# Nanobody variants against a Terrabacteria sulfotransferase family protein

Target, a sulfotransferase family protein from the Terrabacteria group: MPDFLIIGTQKGGTTSLYNYLIQHPQILPASQKEVHFFDLKFHHGIDWYRQQFPPRESNPLMLTGEASPYYLFHPLVPHRVKELFPQVKLIVLLRNPVERAWSHYNHEVRWGFETLSFAEAIAQEPARLAGEVEKMWDDPNYYSYNHQHYTYLSRGMYGNQLKSWMELFPKEQFLIRSSEAFYANPAAILSETLAFLGLPLMEIADYPKYNAGEYATLPEGLQSTLNQYFQPHNQHLLDEFSLNFSWD

Starting nanobody, numbered sequentially along the chain: QWQLVESGGGLVQAGGSLRLSCTASGFIFSRYKMGWYRQTAGNEREWVAFILSPKYAKYADSVEGRFTISRDNAKNTVYLQMNSLKPEDTAVYYCAADRSDTDHPDSYDYWGQGTPVTVSS

A model of the two together, with the target as the first chain:
């Protein structure tokens, strides 16, 4: 059963952090890095989720966990995690929301899910998302394709996402760091994460980036527009949650 | 109710080819990852391939280069073109559908009944 969850954000480096963590001799990896129990596979039940983790009966020194970055954004996941694992430690990497949106868009285009231009896709996002969260609340088995795939800007609105989680979990159960700090010094963020988990420090030989994609840079005009769009939301987020990093 | 119906299995000589088809109904086909799995007499179900979209597919190492998965969203059908068949490809082949969009094999929500494939030496 998980001692920790890396819950987001998508395109924020969560795969790299998980792959560094599982090199620790006291961390047992899940059967797959993105289990997606609380967001996509909740209908399979807790016995299915239990099977995704190695047995560790009577070994209190060993930890296990998984990284499913849609958890942070999914409206039902905070309640589902609270019900089943109220003591779980929660790890969050927050990326510049403009860069996150551009990376997300390019991912969806590369995999064939998105056919609109980026400008068209972000313009259509409100229409694509309209009513989807309500349907997800009304029917826990409702799968929202649009909420999962087409929320380029909405997933970068971190304040509301963190607020929903922190209504259910105390601040001490969260480690929140910037993806940019992680990219600049992965060893430092790994050390902070191990300390948060109560584990001895560890050095690893190499910090390769996982799931890195190559794509063009965002056009300058769109970057300026989106920076302005996110700026007040970013400032409010950093102030409300006492976060000490900057995206501009 | 949902349905997955496989067809195209049969007996074939080593080195030969078969094309499997799976037609889906009862869910929005284009929104699901579609996969092919196979099961030998030893009761181990083995992932063969999946396709997330017309542009993105992955294969098990044992079949890469020989098998091609494709989908026709207009016909709600996923295909498995199996070329250069070997006796070890003998199995019951199952179509599966899953709402997960990860690029790994996963558990799946829906299963077909299976279509047997026998490759003689």
């Amino acid at each position: 059963m998980p001692d920790f969850l890396i819950i987001g954000t998508q395109k924020g480096g969560t795969t790299s952090l998980y792959n560094y963590l599982i090199q620790h001799p006291q961390i047992l990896p899940a059967s797959q890095k993105e289990v997606h129990f609380f967001d996509l596979k909740f209908h399979h039940g807790i016995d299915w989720y239990r099977q995704q983790f190695p047995p560790r009966e009577s070994n209190p020194l060993m930890l296990t966990g998984e990284a499913s970055p849609y958890y942070l954004f999914h409206p039902l996941v905070p309640h589902r995690v609270k019900e089943l694992f109220p003591q779980v430690k929660l790890i969050v990497l927050l990326r510049n929301p403009v860069e996150r949106a551009w990376s997300h868009y390019n991912h969806e285009v590369r995999w064939g899910f998105e056919t609109l231009s980026f400008a068209e896709a972000i313009a259509q996002e409100p229409a694509r998302l309209a009513g989807e969260v309500e349907k997800m609340w009304d029917d826990p088995n409702y799968y929202s394709y649009n909420h999962q795939h087409y929320t380029y800007l909405s997933r970068g609105m971190y304040g509301n996402q963190l607020k929903s989680w922190m209504e259910l979990f105390p601040k001490e159960q969260f480690l929140i760091r910037s993806s940019e700090a992680f990219y600049a010094n992965p060893a430092a963020i790994l050390s902070e994460t191990l300390a948060f988990l109560g584990l001895p420090l560890m050095e690893i030989a190499d910090y390769p980036k996982y799931n890195a994609g190559e794509y063009a840079t965002l056009p300058e005009g769109l970057q300026s527009t989106l920076n302005q769009y996110f700026q007040p939301h970013n400032q409010h987020l950093l102030d409300e949650f006492s976060l000490n990093f900057s995206w501009d | 109710q949902w349905q997955l119906v496989e067809s195209g299995g049969g007996l074939v000589q080593a080195g030969g080819s078969l094309r499997l088809s799976c037609t889906a109904s009862g869910f929005i086909f284009s929104r699901y990852k579609m996969g092919w799995y196979r099961q030998t007499a030893g009761n181990e179900r083995e992932w063969v391939a999946f396709i997330l979209s017309p542009k993105y597919a992955k294969y098990a190492d044992s079949v890469e280069g020989r098998f091609t998965i494709s989908r026709d969203n207009a016909k709600n059908t996923v295909y498995l073109q199996m070329n250069s068949l070997k006796p070890e490809d003998t199995a019951v082949y199952y179509c599966a559908a899953d709402r997960s969009d990860t690029d790994h094999p996963d558990s799946y929500d829906y299963w077909g009944q299976g279509t047997p494939v026998t490759v003689s030496s």

Every structure and effect reported here rests on computational prediction rather than measurement.

1. Given R99H, the variant is expected to fall short of the starting design in binding the target. In CDR3, R99 hydrogen-bonds to the backbone of target N141 and lies against target Y143. With histidine there, the nanobody cannot be placed reliably, perhaps because the shorter side chain cannot reach those partners. The starting sequence remains the working design.

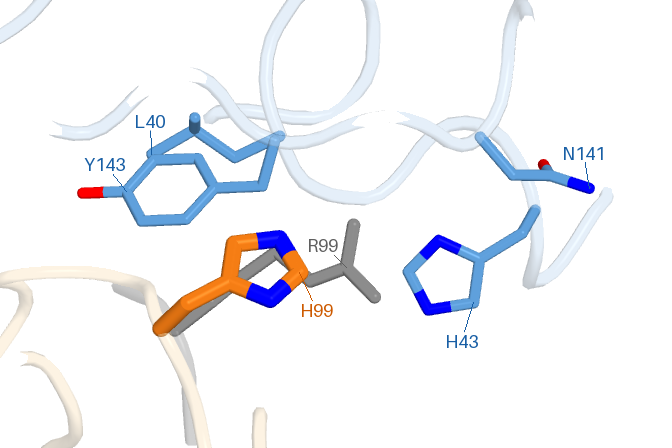
R99H, with the old side chain in gray, the new one in orange, and target L40, H43, N141 and Y143 in blue. Here and below, any dashes link polar atoms that lie close in one sampled model; a bond that most other predictions lack is treated as absent in the text.

2. With R31H, predicted binding improves. This CDR1 position rests against target Y145 before and after the mutation, while neighboring binder Y32 gains a contact with target Y143. The compact ring may let the loop settle closer to the two target tyrosines. R31H is carried forward into the working design.

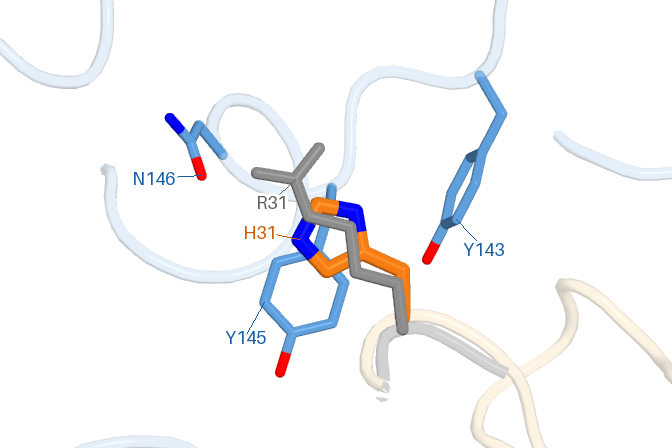
R31H beside target Y143, Y145 and N146.

3. Following H31M/D101S/T102N, the modelled complex is far less stable. In the working design, H31 meets target Y145, CDR3 residue D101 meets target H149, and T102 only grazes target Q32, E34 and H36. The variant has no dependable pose, so its contacts cannot explain the drop, and no single mutation can be blamed. None is kept.

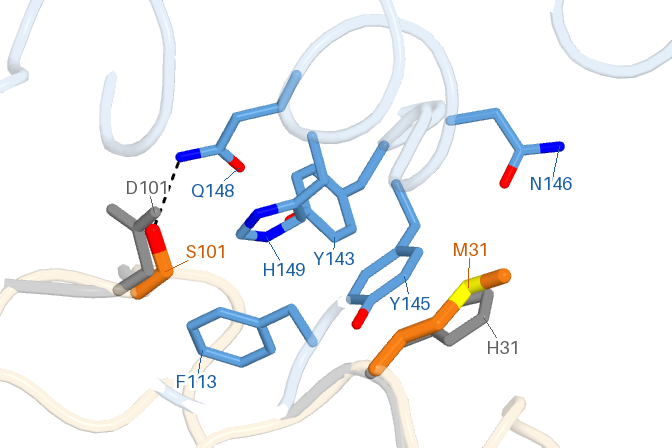
D101S and H31M with target F113, Y143, Y145, N146, Q148 and H149.

4. Introduce S53R and the prediction is a steep decline in binding. S53, in CDR2, hydrogen-bonds to the backbone of target W111 and sits against target G112 and F113. Arginine still touches the latter two but loses the hydrogen bond, and binder K55 comes away from target G112. A small hydroxyl side chain probably fits this stretch of backbone better than a long, charged one. S53 stays.

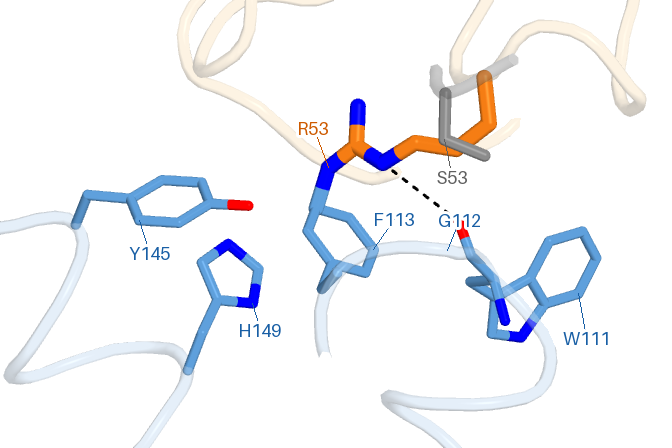
S53R with target W111, G112, F113, Y145 and H149.

5. L52K/T102Y/H104S likely disfavors complex formation. In CDR2, L52 contacts target W111 and F113, whereas lysine keeps only F113. In CDR3, Y102 spreads across target Q32, E34, V35, K41 and W48, S104 gives up a faint contact with target Q32, and binder S100 picks up target K41. The added contacts do not bring a net gain. Replacing leucine with a charge beside two aromatic rings is a plausible cost, though it is not tested alone. The working design is unchanged.

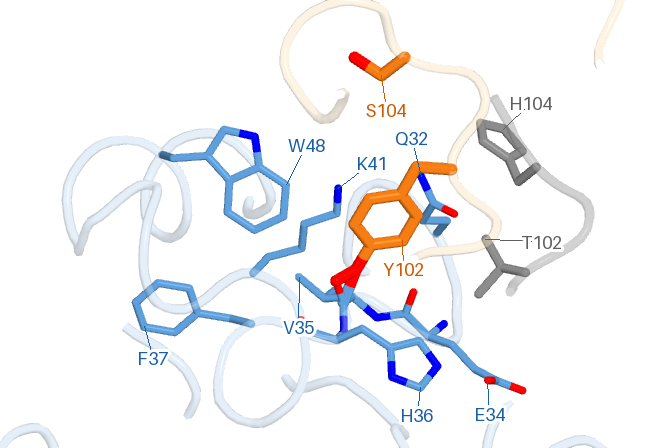
T102Y and H104S, with the old binder laid onto the new pose, near target Q32, E34, V35, H36, F37, K41 and W48.

6. Versus the working design, S107G is predicted to bind about equally well. This CDR3 serine hydrogen-bonds to target W48 and, through its own backbone, to target K41. Glycine keeps only the backbone bond, and binder H104 settles against target Q32. The bond to W48 therefore seems either dispensable or offset by the new contact. The mutation is not adopted here.

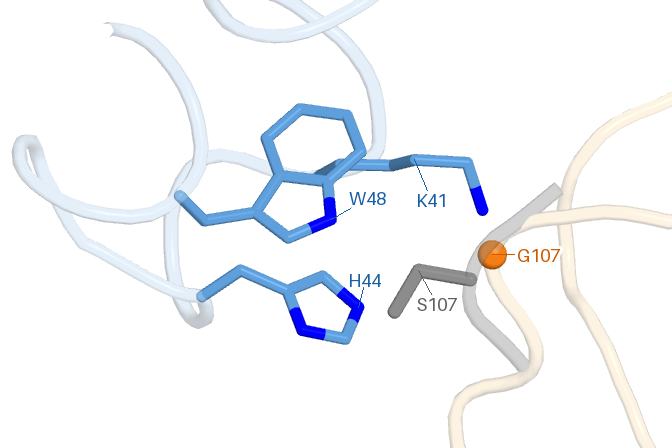
S107G beside target K41, H44 and W48.

7. Given D106I, the variant is expected to roughly equal the working design in binding. D106, in CDR3, only brushes target Q32. Isoleucine finds no lasting partner, while binder H104 again gains contact with Q32. Indifference to swapping an acid for a hydrophobic side chain suggests that this position lies at the margin of the interface. D106 is retained.

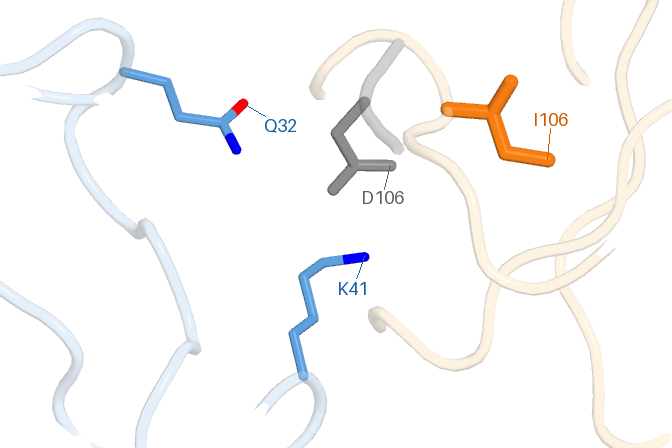
D106I with target Q32 and K41.

8. With Y32T/D98Y/D103E, computed binding weakens sharply. The mutations replace the CDR1 ring that meets target Y143, the CDR3 aspartate that forms a salt bridge with target K41, and another CDR3 aspartate lying against target W111. No trustworthy pose emerges. Tyrosine cannot supply the charge that pairs with K41, which may contribute, but the three effects cannot be separated. All are set aside.

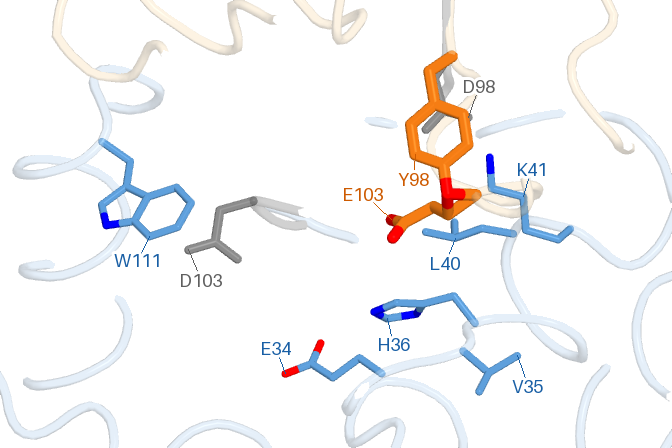
D103E and D98Y, with the variant laid onto the earlier design's pose, near target E34, V35, H36, L40, K41 and W111.

9. Following D101Q, the complex is predicted to be about as stable as before. Glutamine preserves the aspartate's contact with target H149 and also reaches target F113, but binder Y32 loses target Y143. Gain and loss may cancel, and a negative charge appears unnecessary at position 101. The working design keeps D101.

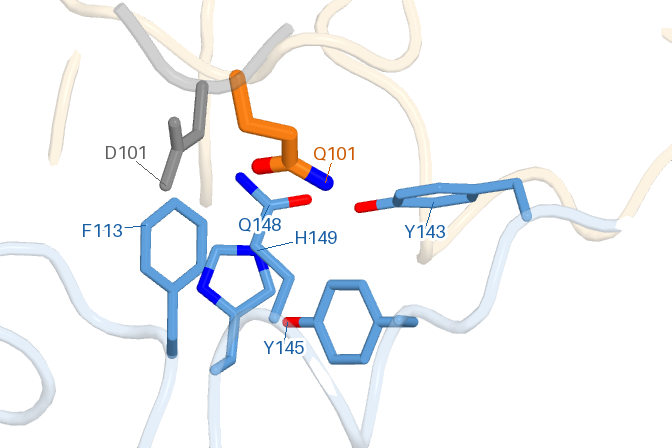
D101Q among target F113, Y143, Y145, Q148 and H149.

10. Introduce S53T/D106Q/S107G and the result is an improvement in predicted binding. T53 retains serine's hydrogen bond to the backbone of target W111 and its contacts with target G112 and F113. Q106 skims target K41 and Q52 instead of Q32. G107 keeps the backbone bond to target K41 but not the bond to target W48, and binder H104 gains target Q32. Because S107G alone and a different mutation at 106 are both neutral, threonine's extra methyl group is a reasonable candidate for the benefit, but neither the contacts nor a single-mutation variant establishes this. All three mutations join the working design.

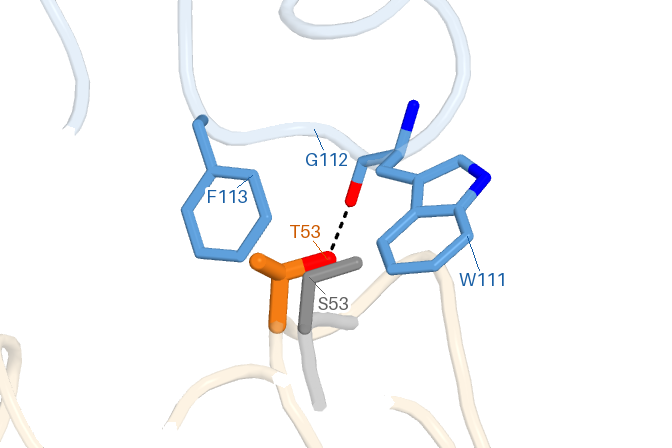
S53T beside target W111, G112 and F113.

11. T53I likely disfavors complex formation, and by a wide margin. Isoleucine is branched like threonine but is larger and has no hydroxyl. It keeps target G112 while losing target F113 and the hydrogen bond to the target W111 backbone. Binder K55 also parts from target G112, and binder R99 from target H43. Together with S53R, this points to a need for a small side chain that can hydrogen-bond at close range. T53 stays.

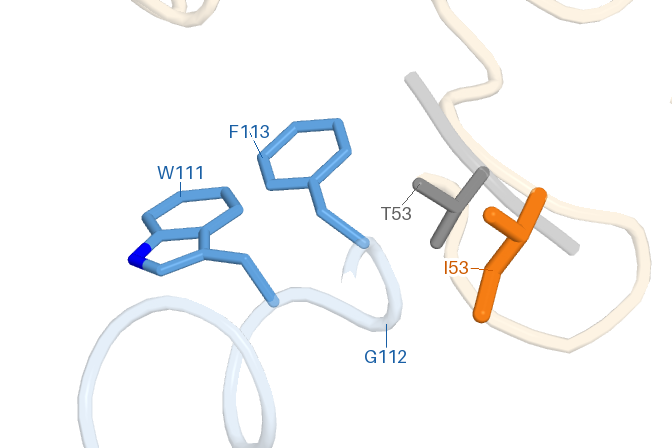
T53I beside target W111, G112 and F113.

12. Versus the working design, D101P is predicted to bind better. Position 101 moves from target F113 and H149 to target Y143. Next to it, binder S100 now lies against target L40, hydrogen-bonds to that residue's backbone, and uses its own backbone to bond with target K41. The improvement comes even though binder L52 loses target W111 and binder R99 loses target Y143. Proline restricts the backbone and pairs well with aromatic rings, so it may hold CDR3 in a shape that presents S100 to the target. D101P is carried forward.

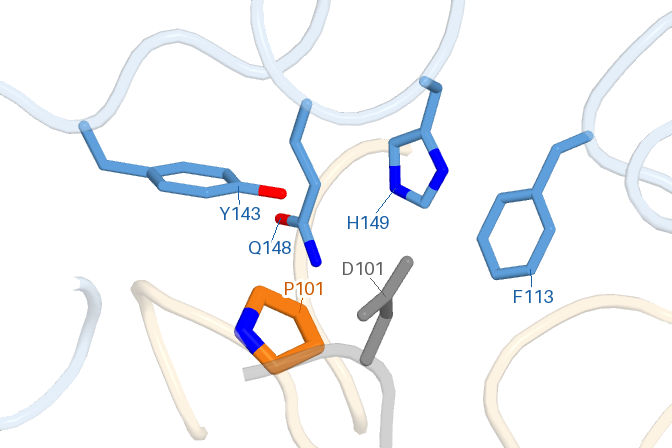
D101P with target F113, Y143, Q148 and H149.

13. Given H104F, the variant is expected to bind about as well as the working design. H104, in CDR3, both touches and hydrogen-bonds to target Q32. Phenylalanine cannot make that bond but lies along target Q32, K33 and E34. Broader contact plausibly makes up for the lost polar interaction without exceeding it. H104 is retained.

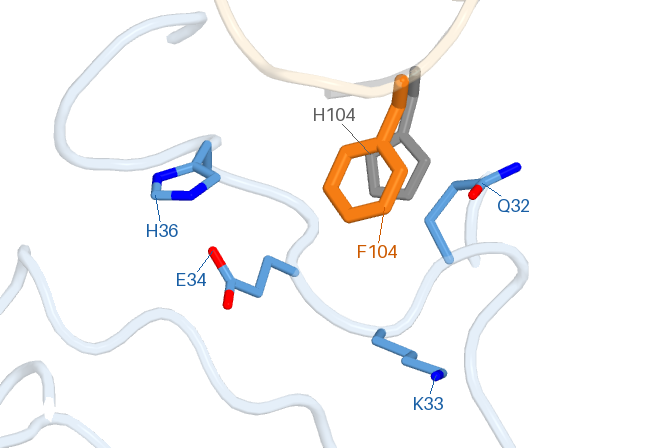
H104F near target Q32, K33, E34 and H36.

14. With R99Y/Y108Q/D109Y, modelled binding weakens greatly. In the working design's CDR3, R99 contacts target H43 and N141 and bonds to the N141 backbone, Y108 lightly touches target H44, and D109 hydrogen-bonds to target H43 and H44. The variant's placement is too uncertain to read new contacts from. Losing R99 may matter, as R99H suggests, and so may losing the carboxylate beside the histidines, but their shares are unknown. The mutations are dropped.

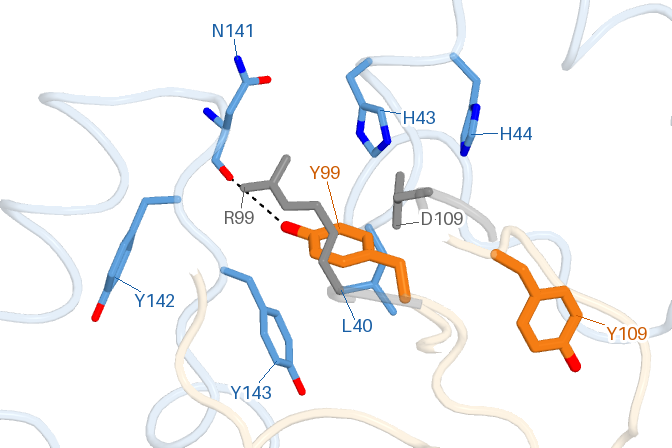
R99Y and D109Y with target L40, H43, H44, N141, Y142 and Y143.

The best design overall carries R31H/S53T/D101P/D106Q/S107G. It is predicted to bind far better than the start, and its interface is modelled with confidence.

Final sequence: QWQLVESGGGLVQAGGSLRLSCTASGFIFSHYKMGWYRQTAGNEREWVAFILTPKYAKYADSVEGRFTISRDNAKNTVYLQMNSLKPEDTAVYYCAADRSPTDHPQGYDYWGQGTPVTVSS

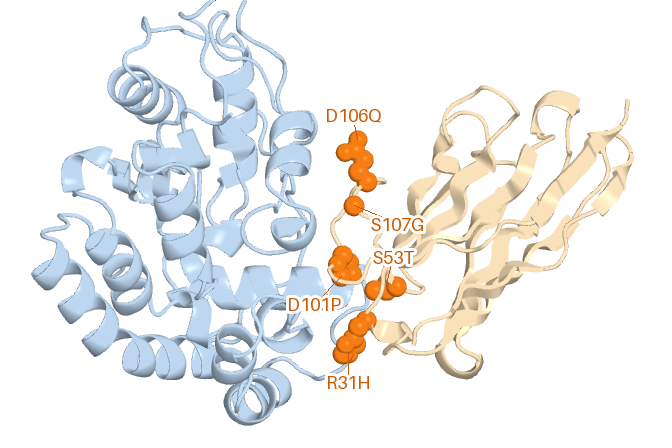
The whole final complex, with the target in pale blue, the binder in pale orange, and the side chains that differ from the start as orange spheres.

For this target, the predictions favor a binder that engages with all three CDRs. In CDR1, histidine is preferred to arginine at 31, against target Y145. In CDR2, they favor a small hydroxyl side chain at 53, threonine or serine, bonded to the backbone of target W111. Around it, binder L52, K55 and Y56 cover target F113, G112 and W111, respectively.

In CDR3, they favor arginine at 99 for the backbone of target N141 and proline at 101 against target Y143, with S100 between them bonding to target L40 and K41. The best design also keeps D98 paired with target K41 and D109 with target H43 and H44, although both acids are changed only alongside other mutations. Positions 104, 106 and 107 tolerate the single mutations tried, with 107 holding target K41 through its backbone.

The predictions argue against large side chains lacking a hydroxyl at 53 and against histidine at 99. Less certainly, since the evidence comes from combined mutations, they argue against lysine at 52 and tyrosine in place of the charged residues at 98, 99 and 109. Preserving the hydrogen bonds to the target's backbone appears to count for more than simply covering more of its surface.